# Interface edits in a minibinder against NrdI

The starting design was a 64-residue minibinder modelled against the protein NrdI, resting on it through helix 1, helix 3 and a long loop.

Target sequence: MQAHNLVYFSSVSENTHRFVQKLGVPAMRIPLHSRIEVSDPYVLVLPTYGGGRTAPDLQAGGYVPKQVIAFLNNEYNRALICGVVAAGNTNFGAEFCYAGDVVARKCGVPYLYRFELMGTEDDVTAVRAGLANLWKEH

Starting binder sequence: SREERIELIRLFKEAYRRLKEENPEKFEKYFAYAGAKDPGKAESGFSLPWVAYAKLLKEARKQL

Here is the predicted structure of the unmutated complex.
């Protein structure tokens, strides 16, 4: 069941990329310096950046990577997002994985899962199972 | 087609928004775990958002 893609962004740290590799499912990576456009419904996986106070009502308030913001500004990418999974760092306290909250609120989709850094094997198992259940409907 | 897939997700998002706004008690039952701050949990409590999500998507598909 690969008609509904997993789309993800990962910084130069590669933590989110390592998580997605462990999932073992086909995925599209949002590039650092160019744009992509999707044709199928997808779940977005993204890291949470450190909290900025420079734009409190904007997803660019430091929590959501700007490459993800640009990706979601494309009308097709925005129309096809159907869920979000976020990575974070527990050092953020109450703002742990807040990028997921921002994207879920802005795009009107469920926040499906959150995990720390590159995730544990339990995280991989949970997300893989959830994606399989979701995509069985297609 | 891509147009059908876009319409499906639009219907899904509308159902999700409507549930949250119009029936918050039922929304809480379906998606209570989506906002939980329990990092790394697998399986039991965290499978509910995925299952509830799949149900809403199925209902949206019926409207196509």
């Amino acid at each position: 069941m690969q008609a509904h893609n997993l789309v993800y962004f990962s910084s130069v740290s590669e933590n989110t990329h390592r998580f997605v590799q462990k999932l073992g499912v086909p995925a599209m990576r949002i590039p650092l310096h160019s744009r992509i456009e999707v044709s199928d419904p997808y779940v977005l996986v993204l890291p949470t950046y450190g909290g900025g106070r420079t734009a409190p009502d904007l997803q660019a308030g430091g929590y959501v990577p700007k490459q993800v913001i640009a990706f979601l500004n494309n009308e097709y990418n925005r129309a096809l997002i159907c869920g979000v999974v976020a990575a974070g760092n527990t050092n953020f306290g109450a703002e742990f994985c807040y990028a997921g909250d921002v994207v879920a609120r802005k795009c009107g989709v469920p926040y499906l899962y959150r995990f720390e850094l590159m995730g544990t094997e339990d995280d991989v198992t949970a997300v893989r199972a959830g994606l399989a259940n979701l995509w069985k409907e297609h | 087609s891509r147009e059908e897939r876009i319409e499906l997700i639009r219907l899904f998002k509308e159902a999700y928004r409507r549930l949250k706004e119009e029936n918050p008690e039922k929304f809480e039952k379906y998606f209570a775990y989506a906002g939980a701050k329990d990092p790394g949990k697998a399986e039991s409590g965290f499978s509910l958002p995925w299952v509830a999500y799949a149900k809403l998507l199925k209902e949206a598909r019926k409207q196509l």

Helix 1 lay across target Pro41, Leu80 and Pro110, while helix 3 covered a hydrophobic patch around target Leu112. All structures and effects described here came from computational prediction, and none was measured.

Each round edited the reference, the best design so far, initially the starting one. Below, binder residues are spelled out, and three-letter names denote target residues unless marked otherwise.

## Round 1: leucine 8 to histidine, tyrosine 16 to glutamine, alanine 42 to leucine

Leucine 8 had grazed His138, tyrosine 16 had covered Gly108, Val109 and Pro110, and alanine 42 had met Asp122. Computed binding went down sharply. The variant could not be placed reliably, so its contacts offered no explanation.

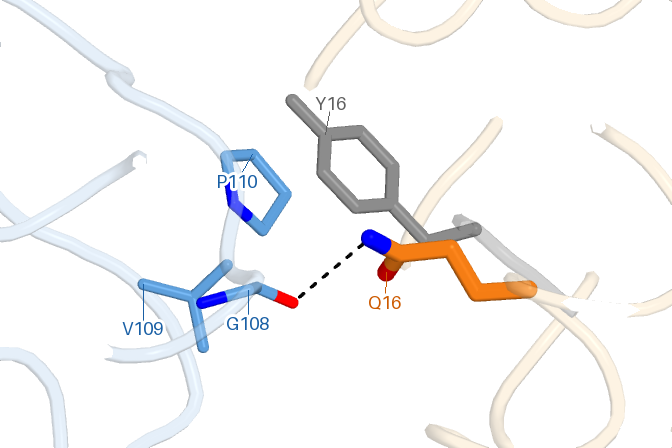
Tyrosine 16 to glutamine beside Gly108, Val109 and Pro110, with the old side chain gray, the new one orange and target residues blue. Throughout, dashed lines are the polar contacts of just the one model drawn; the discussion ignores those that don't recur across predictions.

## Round 2: isoleucine 6 to leucine, leucine 8 to phenylalanine, phenylalanine 31 to leucine

Isoleucine 6 had rested against Tyr76, Ala79 and Leu80, leucine 8 near His138, and phenylalanine 31 on Pro110. Predicted affinity decreased greatly, and no dependable arrangement emerged. All three positions stayed hydrophobic, suggesting that shape mattered somewhere among them.

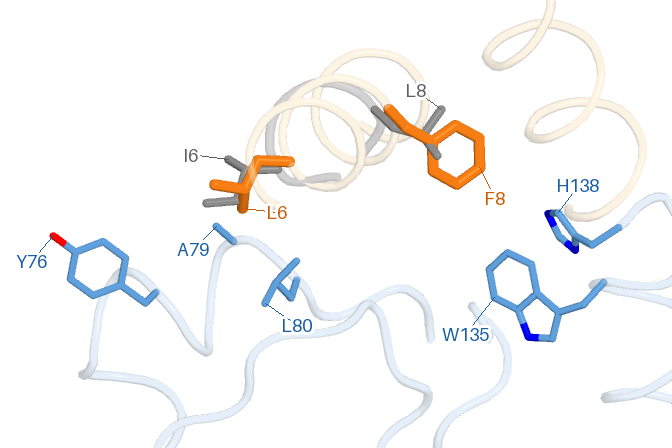
Isoleucine 6 to leucine and leucine 8 to phenylalanine, with Tyr76, Leu80 and His138.

## Round 3: arginine 5 to leucine, tryptophan 50 to methionine, arginine 61 to aspartate

Arginine 5 had formed a salt bridge with Asp40, and arginine 61 a hydrogen bond with His138. Tryptophan 50 had nestled among Val85, Leu112, Val127, Gly130 and Leu131. The variant was predicted to bind more weakly.

The binder shifted, leaving leucine 5 on Pro41 and aspartate 61 without a stable partner. Methionine 50 moved to Cys82, Leu134 and Trp135, and leaving the tryptophan's pocket plausibly contributed to the loss.

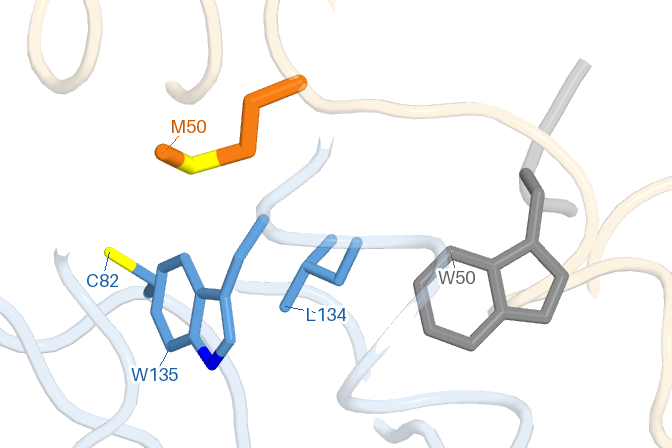
Tryptophan 50 to methionine near Cys82, Leu134 and Trp135, with the old binder overlaid on the new pose.

## Round 4: lysine 13 to histidine, alanine 54 to serine, lysine 58 to serine

Lysine 13 had reached past Ile81 and Val109 to hydrogen-bond with the Arg78 backbone. Alanine 54 had lacked a steady partner, and lysine 58 had brushed Glu137. Predicted binding was reduced.

Histidine 13 bonded to the Ile81 backbone and serine 54 to Asn133. However, the binder moved and helix 1 lost contacts with Glu37, Tyr76 and Leu80, which may have outweighed the new bonds.

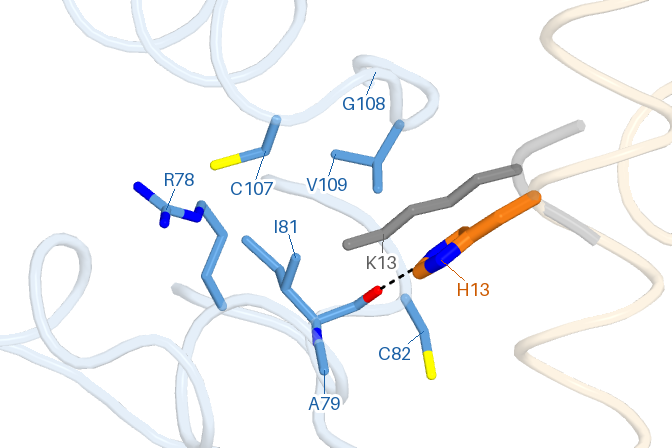
Lysine 13 to histidine, with Arg78, Ile81 and Val109.

## Round 5: tyrosine 53 to leucine

Tyrosine 53 had hydrogen-bonded to the Cys82 backbone and pressed against Cys82, Pro110, Leu112 and Leu134. Computed binding went up sharply, and this variant became the reference.

Leucine kept Leu112 and Leu134, while phenylalanine 46 gained Ala126. A smaller aliphatic side chain probably fitted this hydrophobic surface well enough to more than repay the lost hydrogen bond.

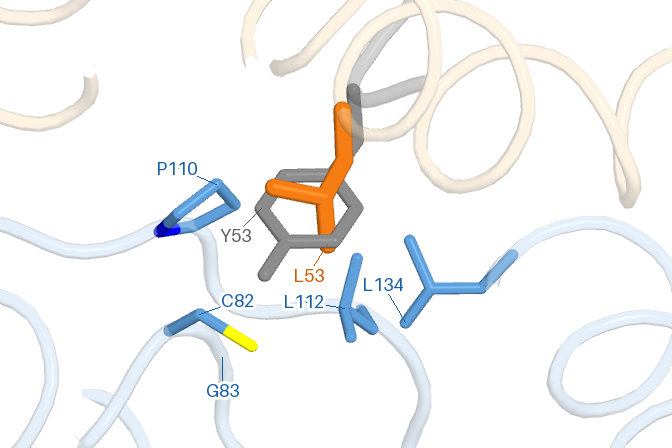
Tyrosine 53 to leucine, with Cys82, Pro110, Leu112 and Leu134.

## Round 6: isoleucine 9 to tryptophan

Isoleucine 9 had sat among Pro41, Ala79 and Leu80. The variant came out far behind in the prediction. Tryptophan touched Pro41 and Cys82, but isoleucine 6 lost Leu80 and lysine 13 lost Val109, suggesting that the bulky ring disturbed the seating of helix 1.

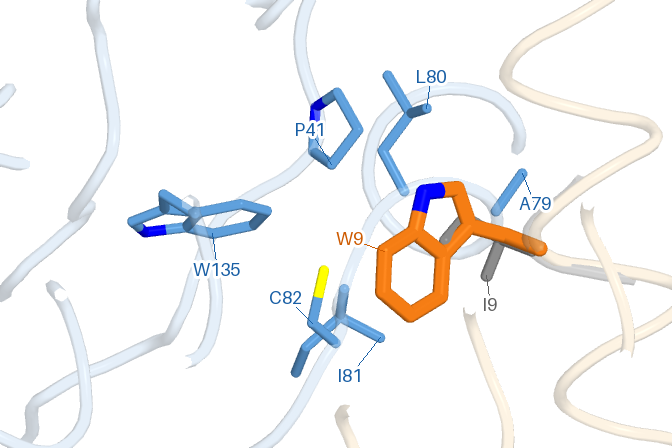
Isoleucine 9 to tryptophan, with Pro41, Leu80 and Cys82.

## Round 7: arginine 61 to glutamine

In the reference, arginine 61 had only skimmed His138. Predicted binding was essentially unchanged, and the edit was not kept. Glutamine found no lasting contact, consistent with a peripheral position that contributed little.

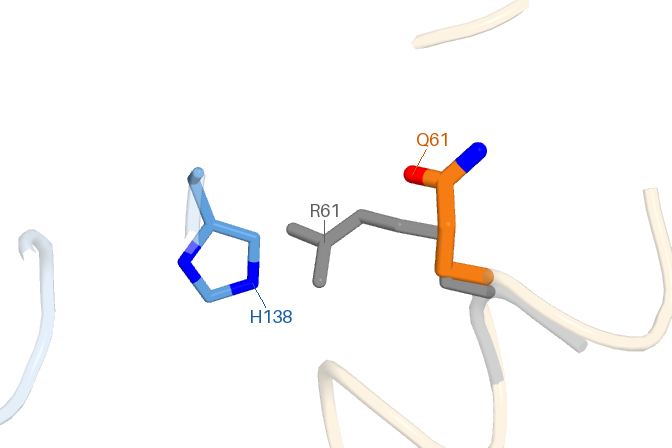
Arginine 61 to glutamine, with His138.

## Round 8: phenylalanine 46 to isoleucine, tryptophan 50 to asparagine, leucine 53 to isoleucine

Phenylalanine 46 had contacted Tyr113 and Ala126, tryptophan 50 had filled its pocket, and leucine 53 had met Leu112 and Leu134. Predicted affinity decreased steeply.

In the shifted complex, isoleucine 53 lay on Pro110 and Leu134, while positions 46 and 50 made only glancing contacts. A small polar asparagine in place of the large hydrophobic ring was a likely cause, though it was not tested alone.

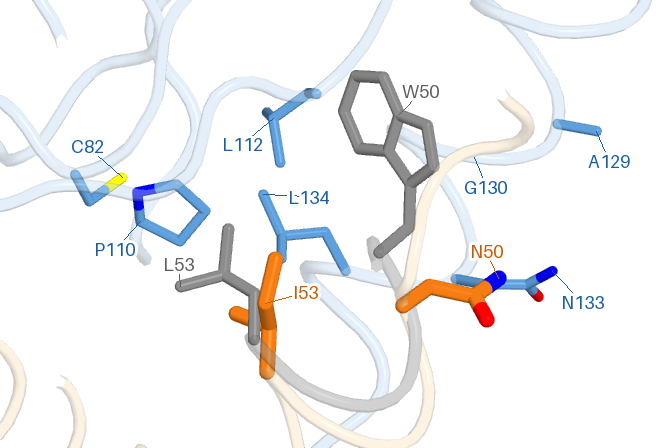
Tryptophan 50 to asparagine and leucine 53 to isoleucine, with Pro110, Gly130 and Leu134.

## Round 9: arginine 5 to aspartate, phenylalanine 12 to leucine, aspartate 38 to asparagine

Arginine 5 had paired with Asp40 and bonded to the Ser39 backbone. Phenylalanine 12 had touched Cys82 and Pro110, and aspartate 38 had had no regular partner. Predicted affinity increased, and all three edits entered the reference.

Leucine 12 kept Cys82, and aspartate 5 stayed on Pro41, close to the like-charged Asp40. Arginine 2 gained Leu80, isoleucine 9 gained Cys82 and leucine 53 gained Pro110. Closer packing may have offset the repulsion, but no single edit could be credited.

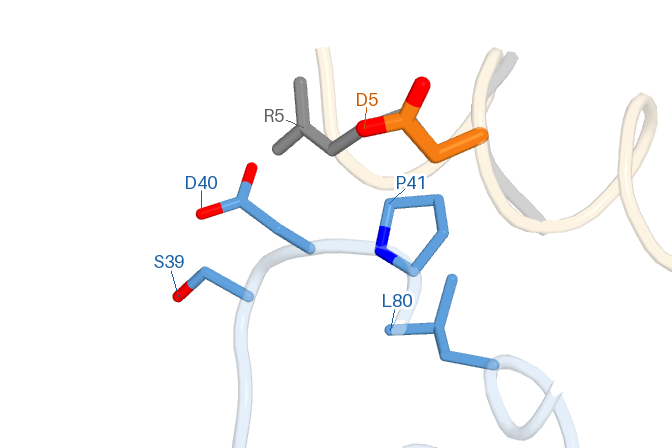
Arginine 5 to aspartate, with Ser39, Asp40 and Pro41.

## Round 10: arginine 2 to isoleucine, lysine 13 to tyrosine, tyrosine 16 to glutamate

Arginine 2 had made a salt bridge with Glu37 and bonded to the Val38 backbone. Lysine 13 had held the Arg78 backbone, and tyrosine 16 had spanned Gly108 to Pro110. Predicted binding was greatly reduced, with no trustworthy placement. Removing several helix 1 contacts together may have been responsible.

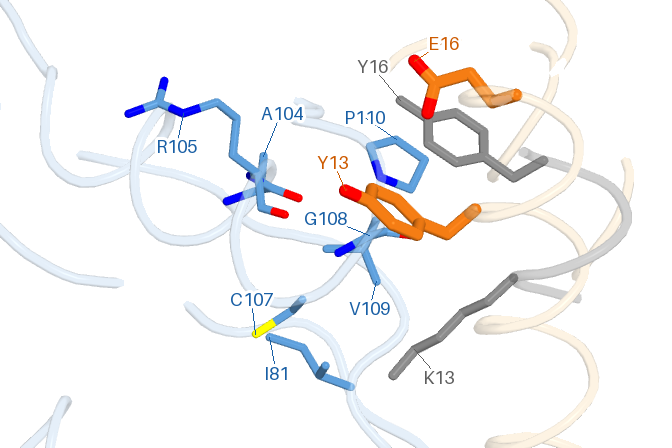
Lysine 13 to tyrosine and tyrosine 16 to glutamate, overlaid on the earlier pose beside Ile81, Val109 and Pro110.

## Round 11: tyrosine 16 to asparagine, phenylalanine 31 to tyrosine, alanine 36 to glutamate

Both aromatic residues had leaned on Pro110, and alanine 36 had grazed Arg114. Computed binding went down.

Positions 31 and 36 kept their contacts. Asparagine 16 retained Pro110 and bonded to the Gly108 backbone but lost Val109, perhaps a poor exchange for the ring's broad surface.

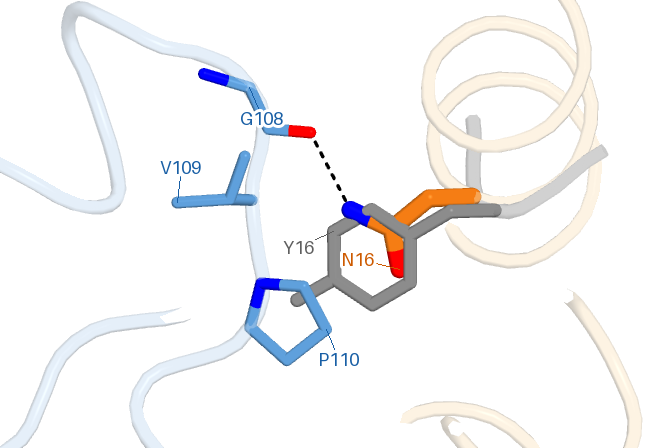
Tyrosine 16 to asparagine, with Gly108, Val109 and Pro110.

## Round 12: alanine 34 to tyrosine, tryptophan 50 to leucine, leucine 53 to tryptophan

Alanine 34 had brushed Tyr111 and Leu112, tryptophan 50 had occupied its pocket, and leucine 53 had touched Pro110, Leu112 and Leu134. This combination came out behind in the prediction.

Tyrosine 34 engaged Tyr111 and Arg114, and tryptophan 53 bonded to the Cys82 backbone, as the original tyrosine had. Leucine 50 reached only Leu112 and Gly130, so bulk elsewhere apparently did not compensate for an underfilled pocket.

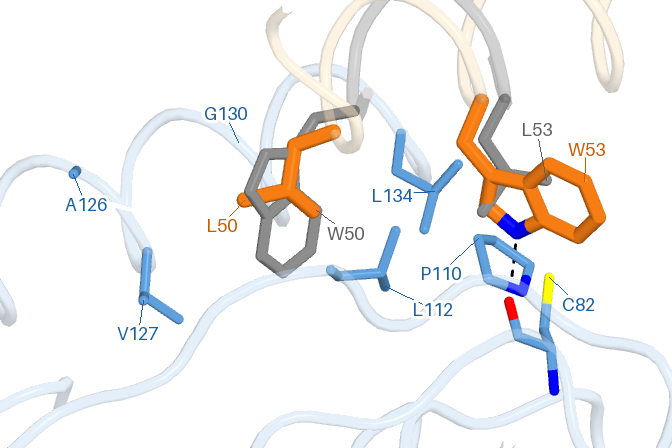
Tryptophan 50 to leucine and leucine 53 to tryptophan, with Cys82, Leu112 and Gly130.

## Round 13: tyrosine 33 to proline, alanine 34 to proline, phenylalanine 46 to isoleucine

In the loop, tyrosine 33 had made no consistent contact, alanine 34 had skimmed Tyr111 and Leu112, and phenylalanine 46 had rested on Ala126. The variant was predicted to bind more tightly and became the reference.

Isoleucine 46 met Ala129 and Asn133, and asparagine 38 gained Tyr113 and a hydrogen bond to the Arg114 backbone. The prolines hardly reached the target but may have stiffened the loop favorably. Isoleucine 46 had also appeared in round 8, so its own contribution remained uncertain.

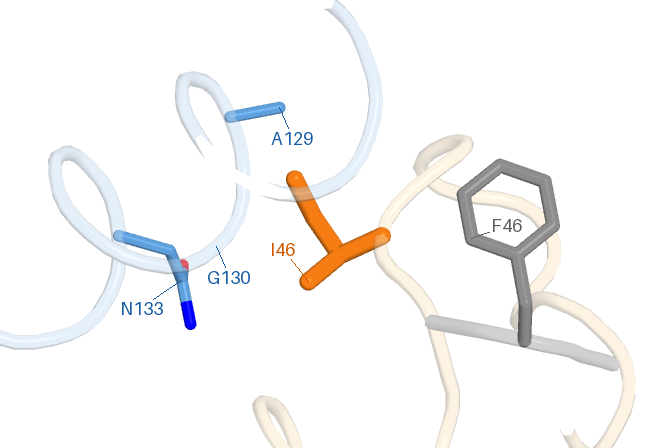
Phenylalanine 46 to isoleucine near Ala129 and Asn133, with the old binder overlaid on the new pose.

## Round 14: tyrosine 16 to glutamine, proline 33 to glutamate, tryptophan 50 to leucine

Tyrosine 16 had covered Gly108 to Pro110, proline 33 had grazed Arg114, and tryptophan 50 had added Val43 to its pocket contacts. Predicted affinity decreased.

Glutamine 16 kept only Pro110, leucine 50 kept only Leu112 and Gly130, and glutamate 33 had no stable partner. Reduced packing at both aromatic sites was the likely reason.

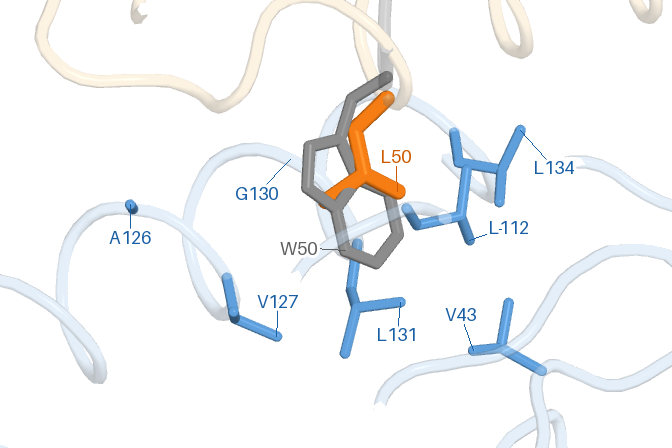
Tryptophan 50 to leucine, with Val43, Leu112, Val127 and Gly130.

## Round 15: leucine 53 to valine, leucine 57 to tryptophan, arginine 61 to alanine

Leucine 53 had contacted Pro110, Leu112 and Leu134, leucine 57 had met Leu134 and Trp135, and arginine 61 had lain against His138. Computed binding stayed about level, and the reference was retained.

Valine preserved the partners of position 53, tryptophan 57 touched Pro41, Cys82 and Trp135, and alanine 61 lost His138. Gains and losses may have cancelled.

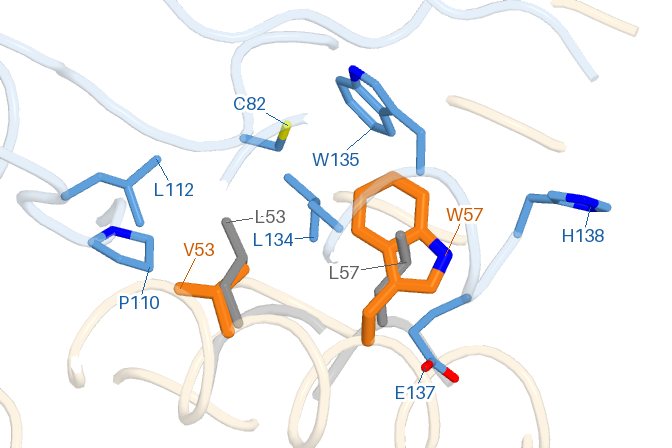
Leucine 53 to valine and leucine 57 to tryptophan, with Cys82, Leu112, Leu134 and Trp135.

## Round 16: arginine 2 to methionine, isoleucine 9 to serine, tryptophan 50 to asparagine

Arginine 2 had paired with Glu37, isoleucine 9 had rested on Pro41 and Leu80, and tryptophan 50 had filled its pocket. The variant was predicted to bind far more weakly, and its position was uncertain. Both contacting helices had probably lost their footing.

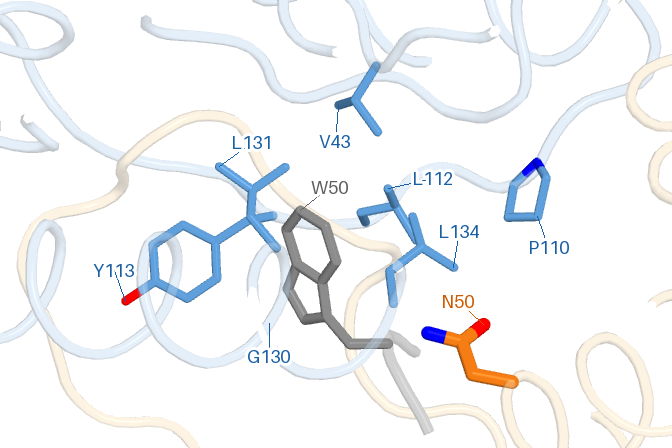
Tryptophan 50 to asparagine, overlaid on the earlier pose beside Val43, Leu112 and Leu131.

## The combined edits and what the predictions favored

The round 13 design was the best overall, far ahead of the start in predicted binding. It carried leucine 53 from round 5; aspartate 5, leucine 12 and asparagine 38 from round 9; and proline 33, proline 34 and isoleucine 46 from round 13.

Final binder sequence: SREEDIELIRLLKEAYRRLKEENPEKFEKYFAPPGAKNPGKAESGISLPWVALAKLLKEARKQL

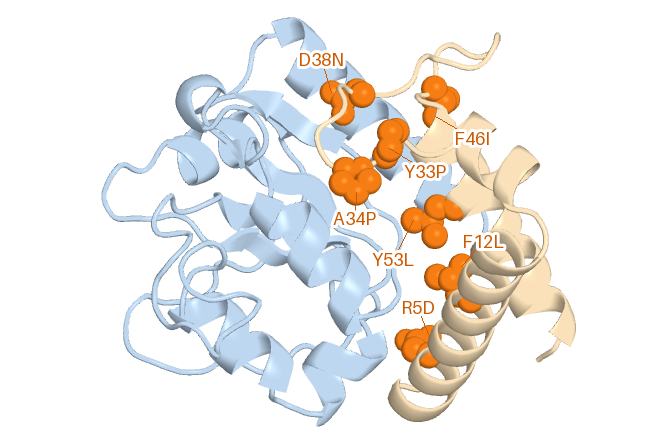
The final complex, with the target pale blue, the binder pale orange and side chains that differ from the start as orange spheres.

On helix 3, the predictions favored a large aromatic, binder Trp50, in the pocket around target Leu112, Val127 and Leu131, beside a compact aliphatic such as binder Leu53. On helix 1, they favored binder Ile6 and Ile9 against target Leu80, the long basic binder residues Arg2 and Lys13 for polar contacts, and binder Tyr16 over target Pro110. The preferred loop reached target Tyr113, Arg114 and Asn133. Of these preferences, only those at positions 9 and 53 rested on single edits.

The predictions disfavored tryptophan at binder position 9, large rings at 53, and combinations that shrank 16 or 50. Binder Arg61 and the salt bridge to target Asp40 appeared dispensable, and new hydrogen bonds did not rescue variants that gave up hydrophobic fit.